Engineer: The target is a YbaY family lipoprotein: MRSFLAPLVMIPALMAAACTTSPEPSSDTTEVRVTATYRERIMLPPGHTLTVRIEDVSRADAPSRVLAETRQPLDGRAPPYAVTLSVPNDEIDSRFEYAARAEIRDAAGALRFTTDTRHSVLTRGASNSADIVMVGVR

The starting nanobody, numbered sequentially, is: DVQLVESGGGVVQPGGSLRLSCVASGYTVSTSSNGWYRQAPGKEREKVAHINTYGRTKYADSAKGRFTISRDESKNTVYLQMNSLRPEDTAAYYCRAFYLPANALYWGQGTLVTVSS

Computed backbone of the complex, before any changes:
Amino acid sequence: MRSFLAPLVMIPALMAAACTTSPEPSSDTTEVRVTATYRERIMLPPGHTLTVRIEDVSRADAPSRVLAETRQPLDGRAPPYAVTLSVPNDEIDSRFEYAARAEIRDAAGALRFTTDTRHSVLTRGASNSADIVMVGVR
Amino acid sequence: DVQLVESGGGVVQPGGSLRLSCVASGYTVSTSSNGWYRQAPGKEREKVAHINTYGRTKYADSAKGRFTISRDESKNTVYLQMNSLRPEDTAAYYCRAFYLPANALYWGQGTLVTVSS
Repeated sequence: MRSFLAPLVMIPALMAAACTTSPEPSSDTTEVRVTATYRERIMLPPGHTLTVRIEDVSRADAPSRVLAETRQPLDGRAPPYAVTLSVPNDEIDSRFEYAARAEIRDAAGALRFTTDTRHSVLTRGASNSADIVMVGVR
Repeated sequence: DVQLVESGGGVVQPGGSLRLSCVASGYTVSTSSNGWYRQAPGKEREKVAHINTYGRTKYADSAKGRFTISRDESKNTVYLQMNSLRPEDTAAYYCRAFYLPANALYWGQGTLVTVSS
């Protein structure tokens, strides 16, 4: 009589906890594309930073409210500079006015370039893009 | 660095109540667009509620009149008060934050809510 006893090995199923370390994509944001430039024929040294903001500018008697901001080192790159910001749709109200702004600061934090005109976005017939020609600050 | 930690999930009978909490660290809830999402087995994740930086709230039709989102800036915490719970509310609940100053989206790990008769 052949005795073949195969041991039944129960392998416990280990559920690997997959921790998502990066943000998941969302369809509930609106992208705003901003191209910022300046007309001066100069090269900015390393250490300069471009800051782009989308702001609620609806109340002239109150500080603007920032809806989106991004900062990037310029690393000696020449303009134009293109950035994209994501604005949560639940922060956008069709009754409000929103504007894009750009500025460049040097390594010491001193303002070198800024936005001097309003660049409307998102509402009131404005597109989801802005082309900003910044002005130099002395 | 940034974390959102949900708590307050559990097993509850139909008609019961739970309060979910989402404790944030590494960012400020007052400058974030905050929401609660849920995912039932075999279904896609869906938005349940949100509160924006202006303090305005919005709810999914399935949650209106039963759920309330709020935030407590002193505790850096977002809440979801869930009343009149139904078996179809059974899901993993996730908090989500869009932190406006960093233009960055964060998710919690989830807390399980089971509504069983």

Analyst: All structures and binding effects here come from computational prediction, not laboratory measurement.

Engineer: What do H50Y and R56K do in the binder's CDR2?

Analyst: Predicted binding is weaker. His50 hydrogen-bonds to target Asp90, and Arg56 forms a salt bridge with target Asp93. Tyrosine is bulkier and lysine offers fewer hydrogen bonds, but with no reliable pose, neither can be singled out.

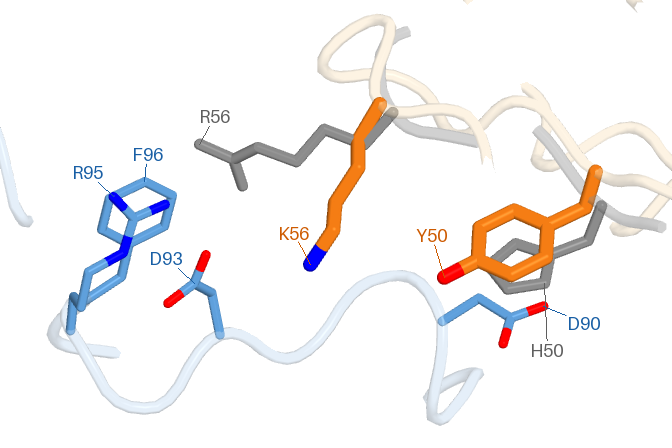
H50Y and R56K near target Asp90, Asp93 and Arg95, with old side chains gray, new ones orange and target residues blue. The close-ups each come from a single predicted structure, whose polar contacts are dashed; a bond that most other predictions lack is treated as absent in the text.

Engineer: And F98R with N103S, in CDR3?

Analyst: Predicted binding is about the same. Arg98 trades phenylalanine's packing on target Thr29 and Ser86 for a salt bridge with Glu24, while Ser103 loses asparagine's hydrogen bond to the target's Ser86 backbone. The binder shifts, gaining and losing other contacts in what may be an even exchange. The start remains the incumbent.

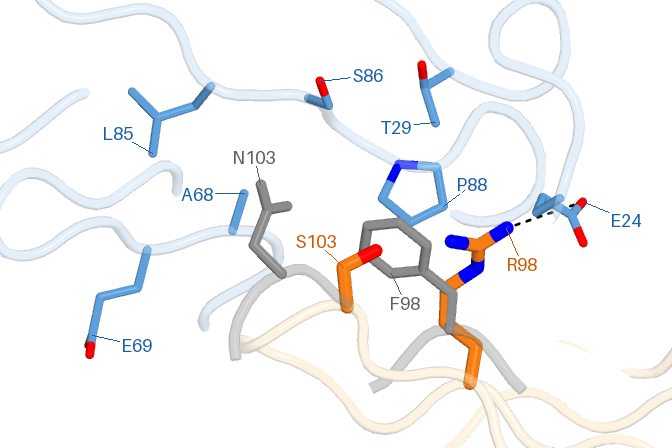
F98R and N103S near target Glu24, Thr29, Ser86 and Pro88.

Engineer: What about R56S and N103D?

Analyst: They are expected to reduce affinity sharply, and the placement becomes uncertain. Serine cannot replace the salt bridge to target Asp93, and Asp103 lacks the amide that could donate a hydrogen bond to the target's Ser86 backbone. Either loss could matter.

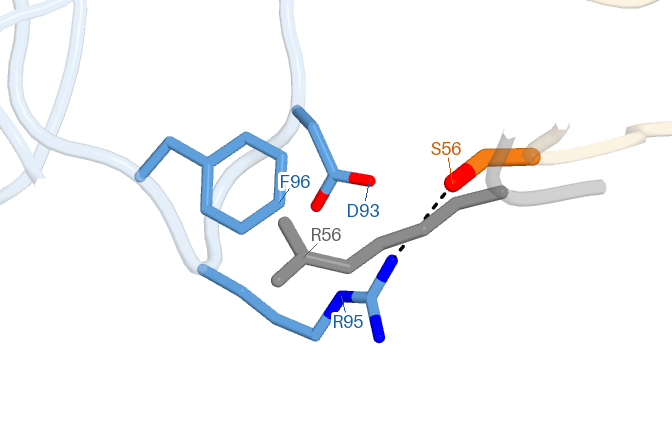
R56S near target Asp93, Arg95 and Phe96.

Engineer: Suppose we take S33F in CDR1 with F98N.

Analyst: Predicted binding weakens, with no dependable pose. In the incumbent, both binder residues rest against target Pro88. A ring at 33 might crowd that spot, while asparagine at 98 gives up hydrophobic surface.

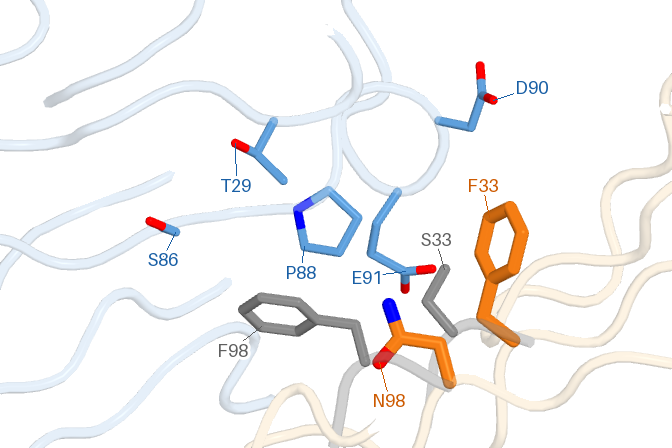
S33F and F98N near target Ser86, Pro88 and Glu91.

Engineer: How do L100Y and L105E fare in CDR3?

Analyst: Predicted binding is much weaker. Leu100 lies against target Leu67 and Glu91, whereas Leu105 has no consistent contact. Tyrosine may fit poorly in leucine's place, though the pose is too uncertain to tell.

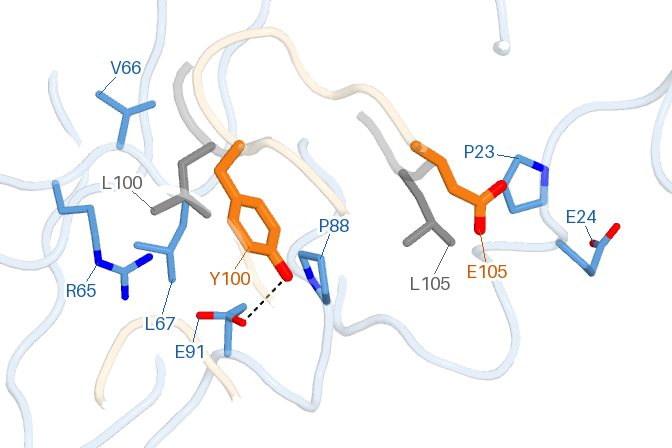
L100Y and L105E with target Glu24, Leu67, Pro88 and Glu91.

Engineer: And L105E paired with T53S in CDR2?

Analyst: This pair is expected to enhance affinity and becomes the incumbent. Ser53 keeps threonine's hydrogen bonds to target Arg65 and Glu91, and shedding a methyl may let the loop settle. The binder shifts, bringing its Asn103 against target Ser86. Glu105 makes no lasting contact, but its tolerance here points toward Tyr100 as the previous round's problem.

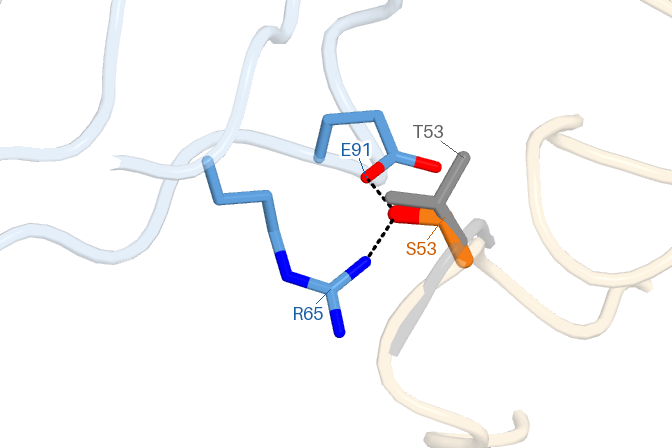
T53S beside target Arg65 and Glu91.

Engineer: What follows from S30E in CDR1 and F98Y?

Analyst: Weaker predicted binding. Glu30 bonds to target Arg65 through its backbone, without a salt bridge. Tyr98 hydrogen-bonds to the target's Ser86 backbone but loses packing on Thr29 and Ser86, and binder Ser33 slips off target Pro88 and Glu91. The new bonds may not repay the lost packing.

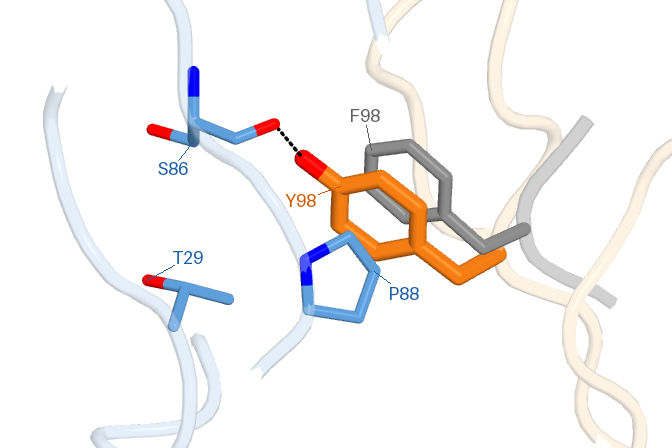
F98Y near target Thr29, Ser86 and Pro88.

Engineer: What if Y54N accompanies R56K in CDR2?

Analyst: Predicted binding is far weaker, and no convincing pose emerges. Tyr54 hydrogen-bonds to target Asp56 and packs against Arg65 and Phe96, a combination asparagine is probably too short to supply. Lys56 may contribute too, by altering the pairing with target Asp93.

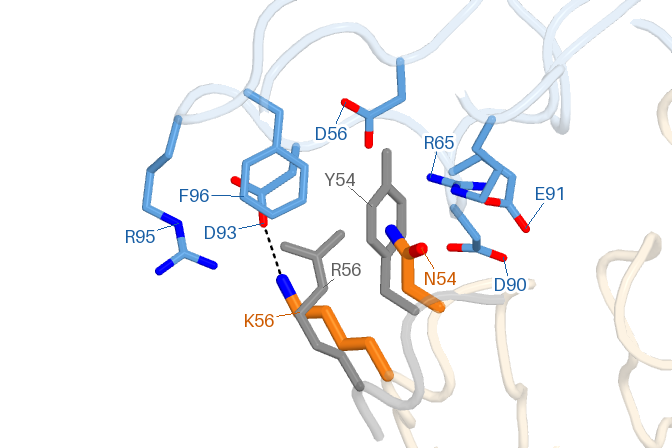
Y54N and R56K near target Asp56, Arg65, Asp93 and Phe96.

Engineer: How about S53D, plus A102E in CDR3?

Analyst: These changes are expected to reduce affinity greatly. Ser53 bonds to target Glu91, and Ala102 grazes target Glu69, so each new carboxylate would face another acid. Repulsion is plausible, although the variant cannot be placed reliably.

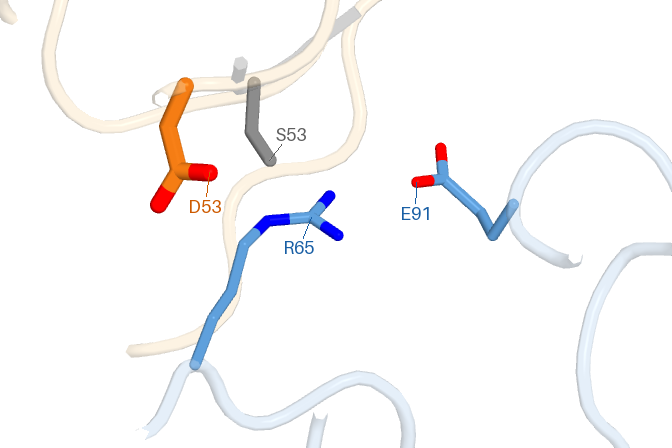
S53D beside target Arg65 and Glu91.

Engineer: And S32A in CDR1 with P101S in CDR3?

Analyst: Predicted binding is stronger, making this the incumbent. Before and after, binder position 32 only brushes target Glu91, and 101 only brushes target Glu69. These contacts don't explain the gain, though the pose shifts and removing proline may relax the loop.

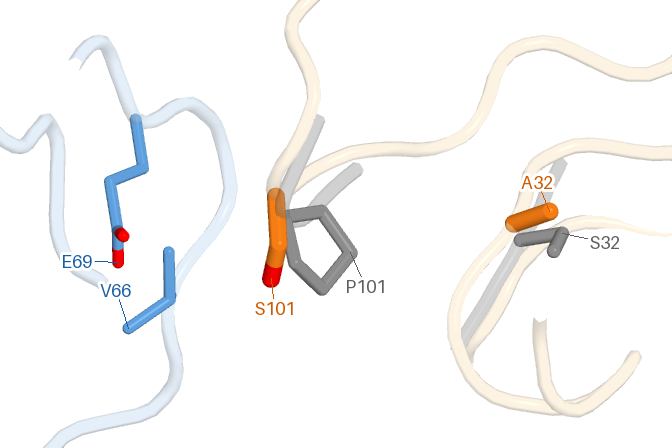
P101S and S32A with target Val66 and Glu69.

Engineer: What happens with Y54R and L100I?

Analyst: Predicted binding becomes much weaker. Arg54 still packs on target Arg65 and Phe96, but loses the hydrogen bond to Asp56 and puts a positive charge beside Arg65. Ile100 keeps its backbone bond to target Glu69 and contact with Leu67, yet trades Pro88 and Glu91 for Val66 and Ala68. Repulsion and altered packing could both contribute.

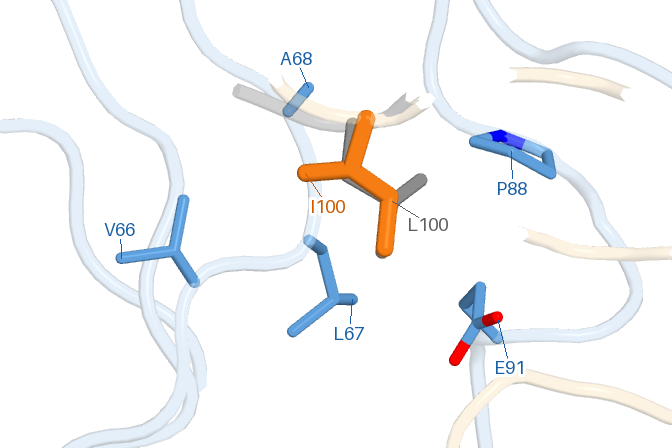
L100I among target Val66, Leu67, Ala68, Pro88 and Glu91.

Engineer: Suppose A32S and S53T restore those two starting residues.

Analyst: That is expected to reduce affinity markedly. Thr53 retains the bonds to target Arg65 and Glu91 and adds packing on Glu91, while Ser32 loses alanine's faint touch there. The pose shifts, but these small contact differences don't explain so large a drop.

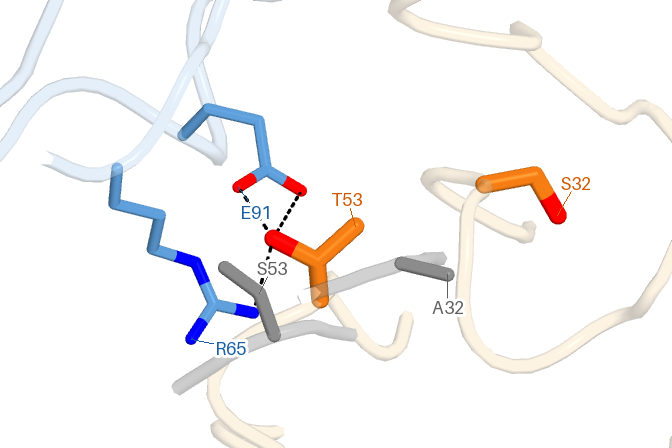
S53T and A32S with target Arg65 and Glu91.

Engineer: What do R96K and E105Q do at the ends of CDR3?

Analyst: They leave predicted binding essentially unchanged, so the incumbent stays. Lys96 forms a salt bridge with target Asp28, which arginine only skimmed, and Gln105 reaches target Pro23. As the binder moves, its framework Lys47 pairs with target Asp90, but its Ser33 loses a hydrogen bond there, perhaps offsetting the gains.

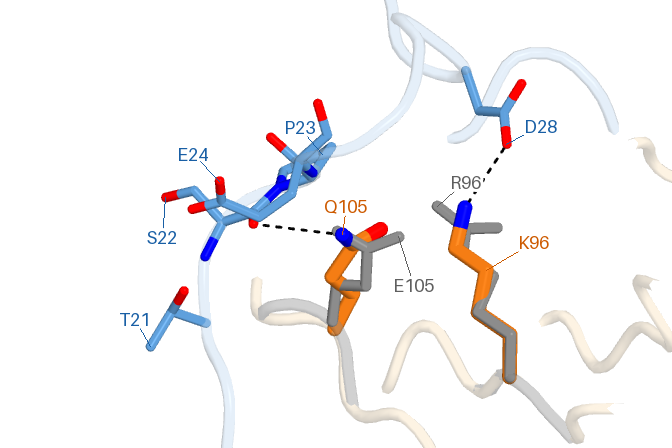
E105Q and R96K near target Pro23 and Asp28, with the old binder laid onto the new pose.

Engineer: And A32K with N52Y in CDR2?

Analyst: Predicted binding is far weaker, with no trustworthy pose. Asn52 hydrogen-bonds to the backbone of target Asp90 and nestles against Asp90 and Glu91, where a ring may not fit. Lys32 also adds bulk, so the cause is unresolved.

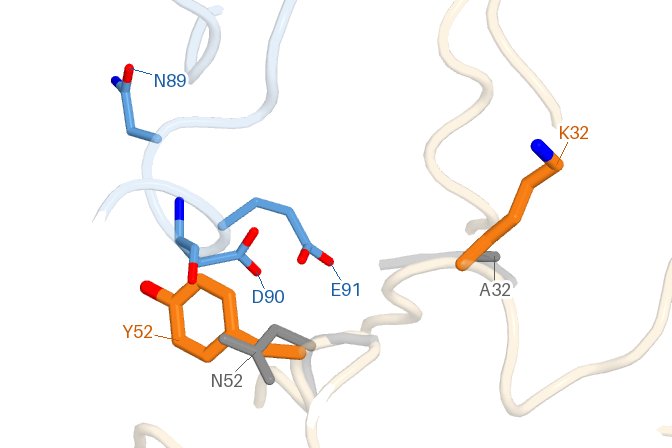
N52Y and A32K near target Asn89, Asp90 and Glu91, with the variant laid onto the earlier pose.

Engineer: What about H50N with S101R?

Analyst: Together they are expected to enhance affinity, and are kept. Asn50 hydrogen-bonds to target Asp90, where the incumbent's histidine only packs. Arg101 forms a salt bridge with target Glu69 and lies against Val66, despite nearby target Arg53. With the shift, binder Asn103 reaches target Thr70, while binder Ser53 loses its side-chain bond to target Arg65. Better pairing with the two acids plausibly outweighs the costs.

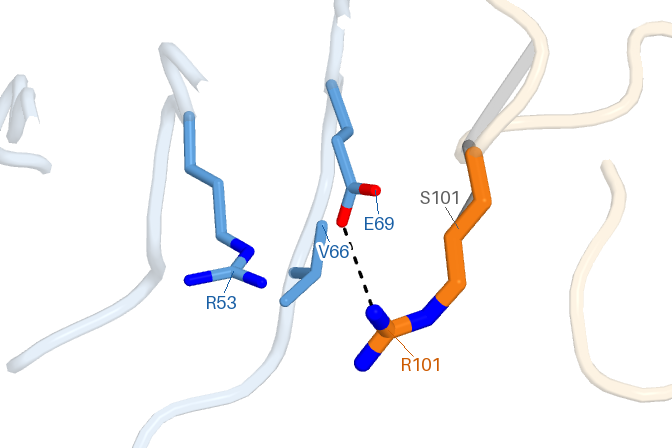
S101R near target Arg53, Val66 and Glu69, with the old binder laid onto the new pose.

Engineer: Which design is best overall?

Analyst: That one, with a confidently modelled interface and far stronger predicted binding than the start. It carries S32A, H50N, T53S, P101R and L105E: DVQLVESGGGVVQPGGSLRLSCVASGYTVSTASNGWYRQAPGKEREKVANINSYGRTKYADSAKGRFTISRDESKNTVYLQMNSLRPEDTAAYYCRAFYLRANAEYWGQGTLVTVSS

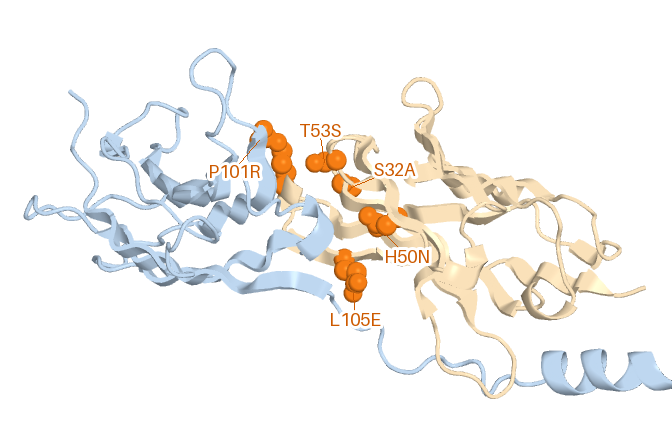
The final complex, with the target pale blue, the binder pale orange and side chains differing from the start as orange spheres.

Engineer: What does this target want from a binder?

Analyst: The predictions favor compact polar residues around target Asp90 and Glu91, namely binder Ser33, Asn50, Asn52 and Ser53, with alanine nearby at 32. Binder Tyr54 supplies a ring against target Arg65 and Phe96 and a hydroxyl for Asp56. Binder Arg56 and Arg101 pair with target Asp93 and Glu69. In CDR3, Phe98 and Leu100 provide hydrophobic packing around target Pro88 and Leu67, and Asn103 bonds to the target's Ser86 backbone.

They disfavor rings at binder positions 33, 50, 52 and 100, acids facing target Glu69 or Glu91, and replacing binder Tyr54 or Arg56. Since every change comes in a pair, these preferences for individual positions remain inferences.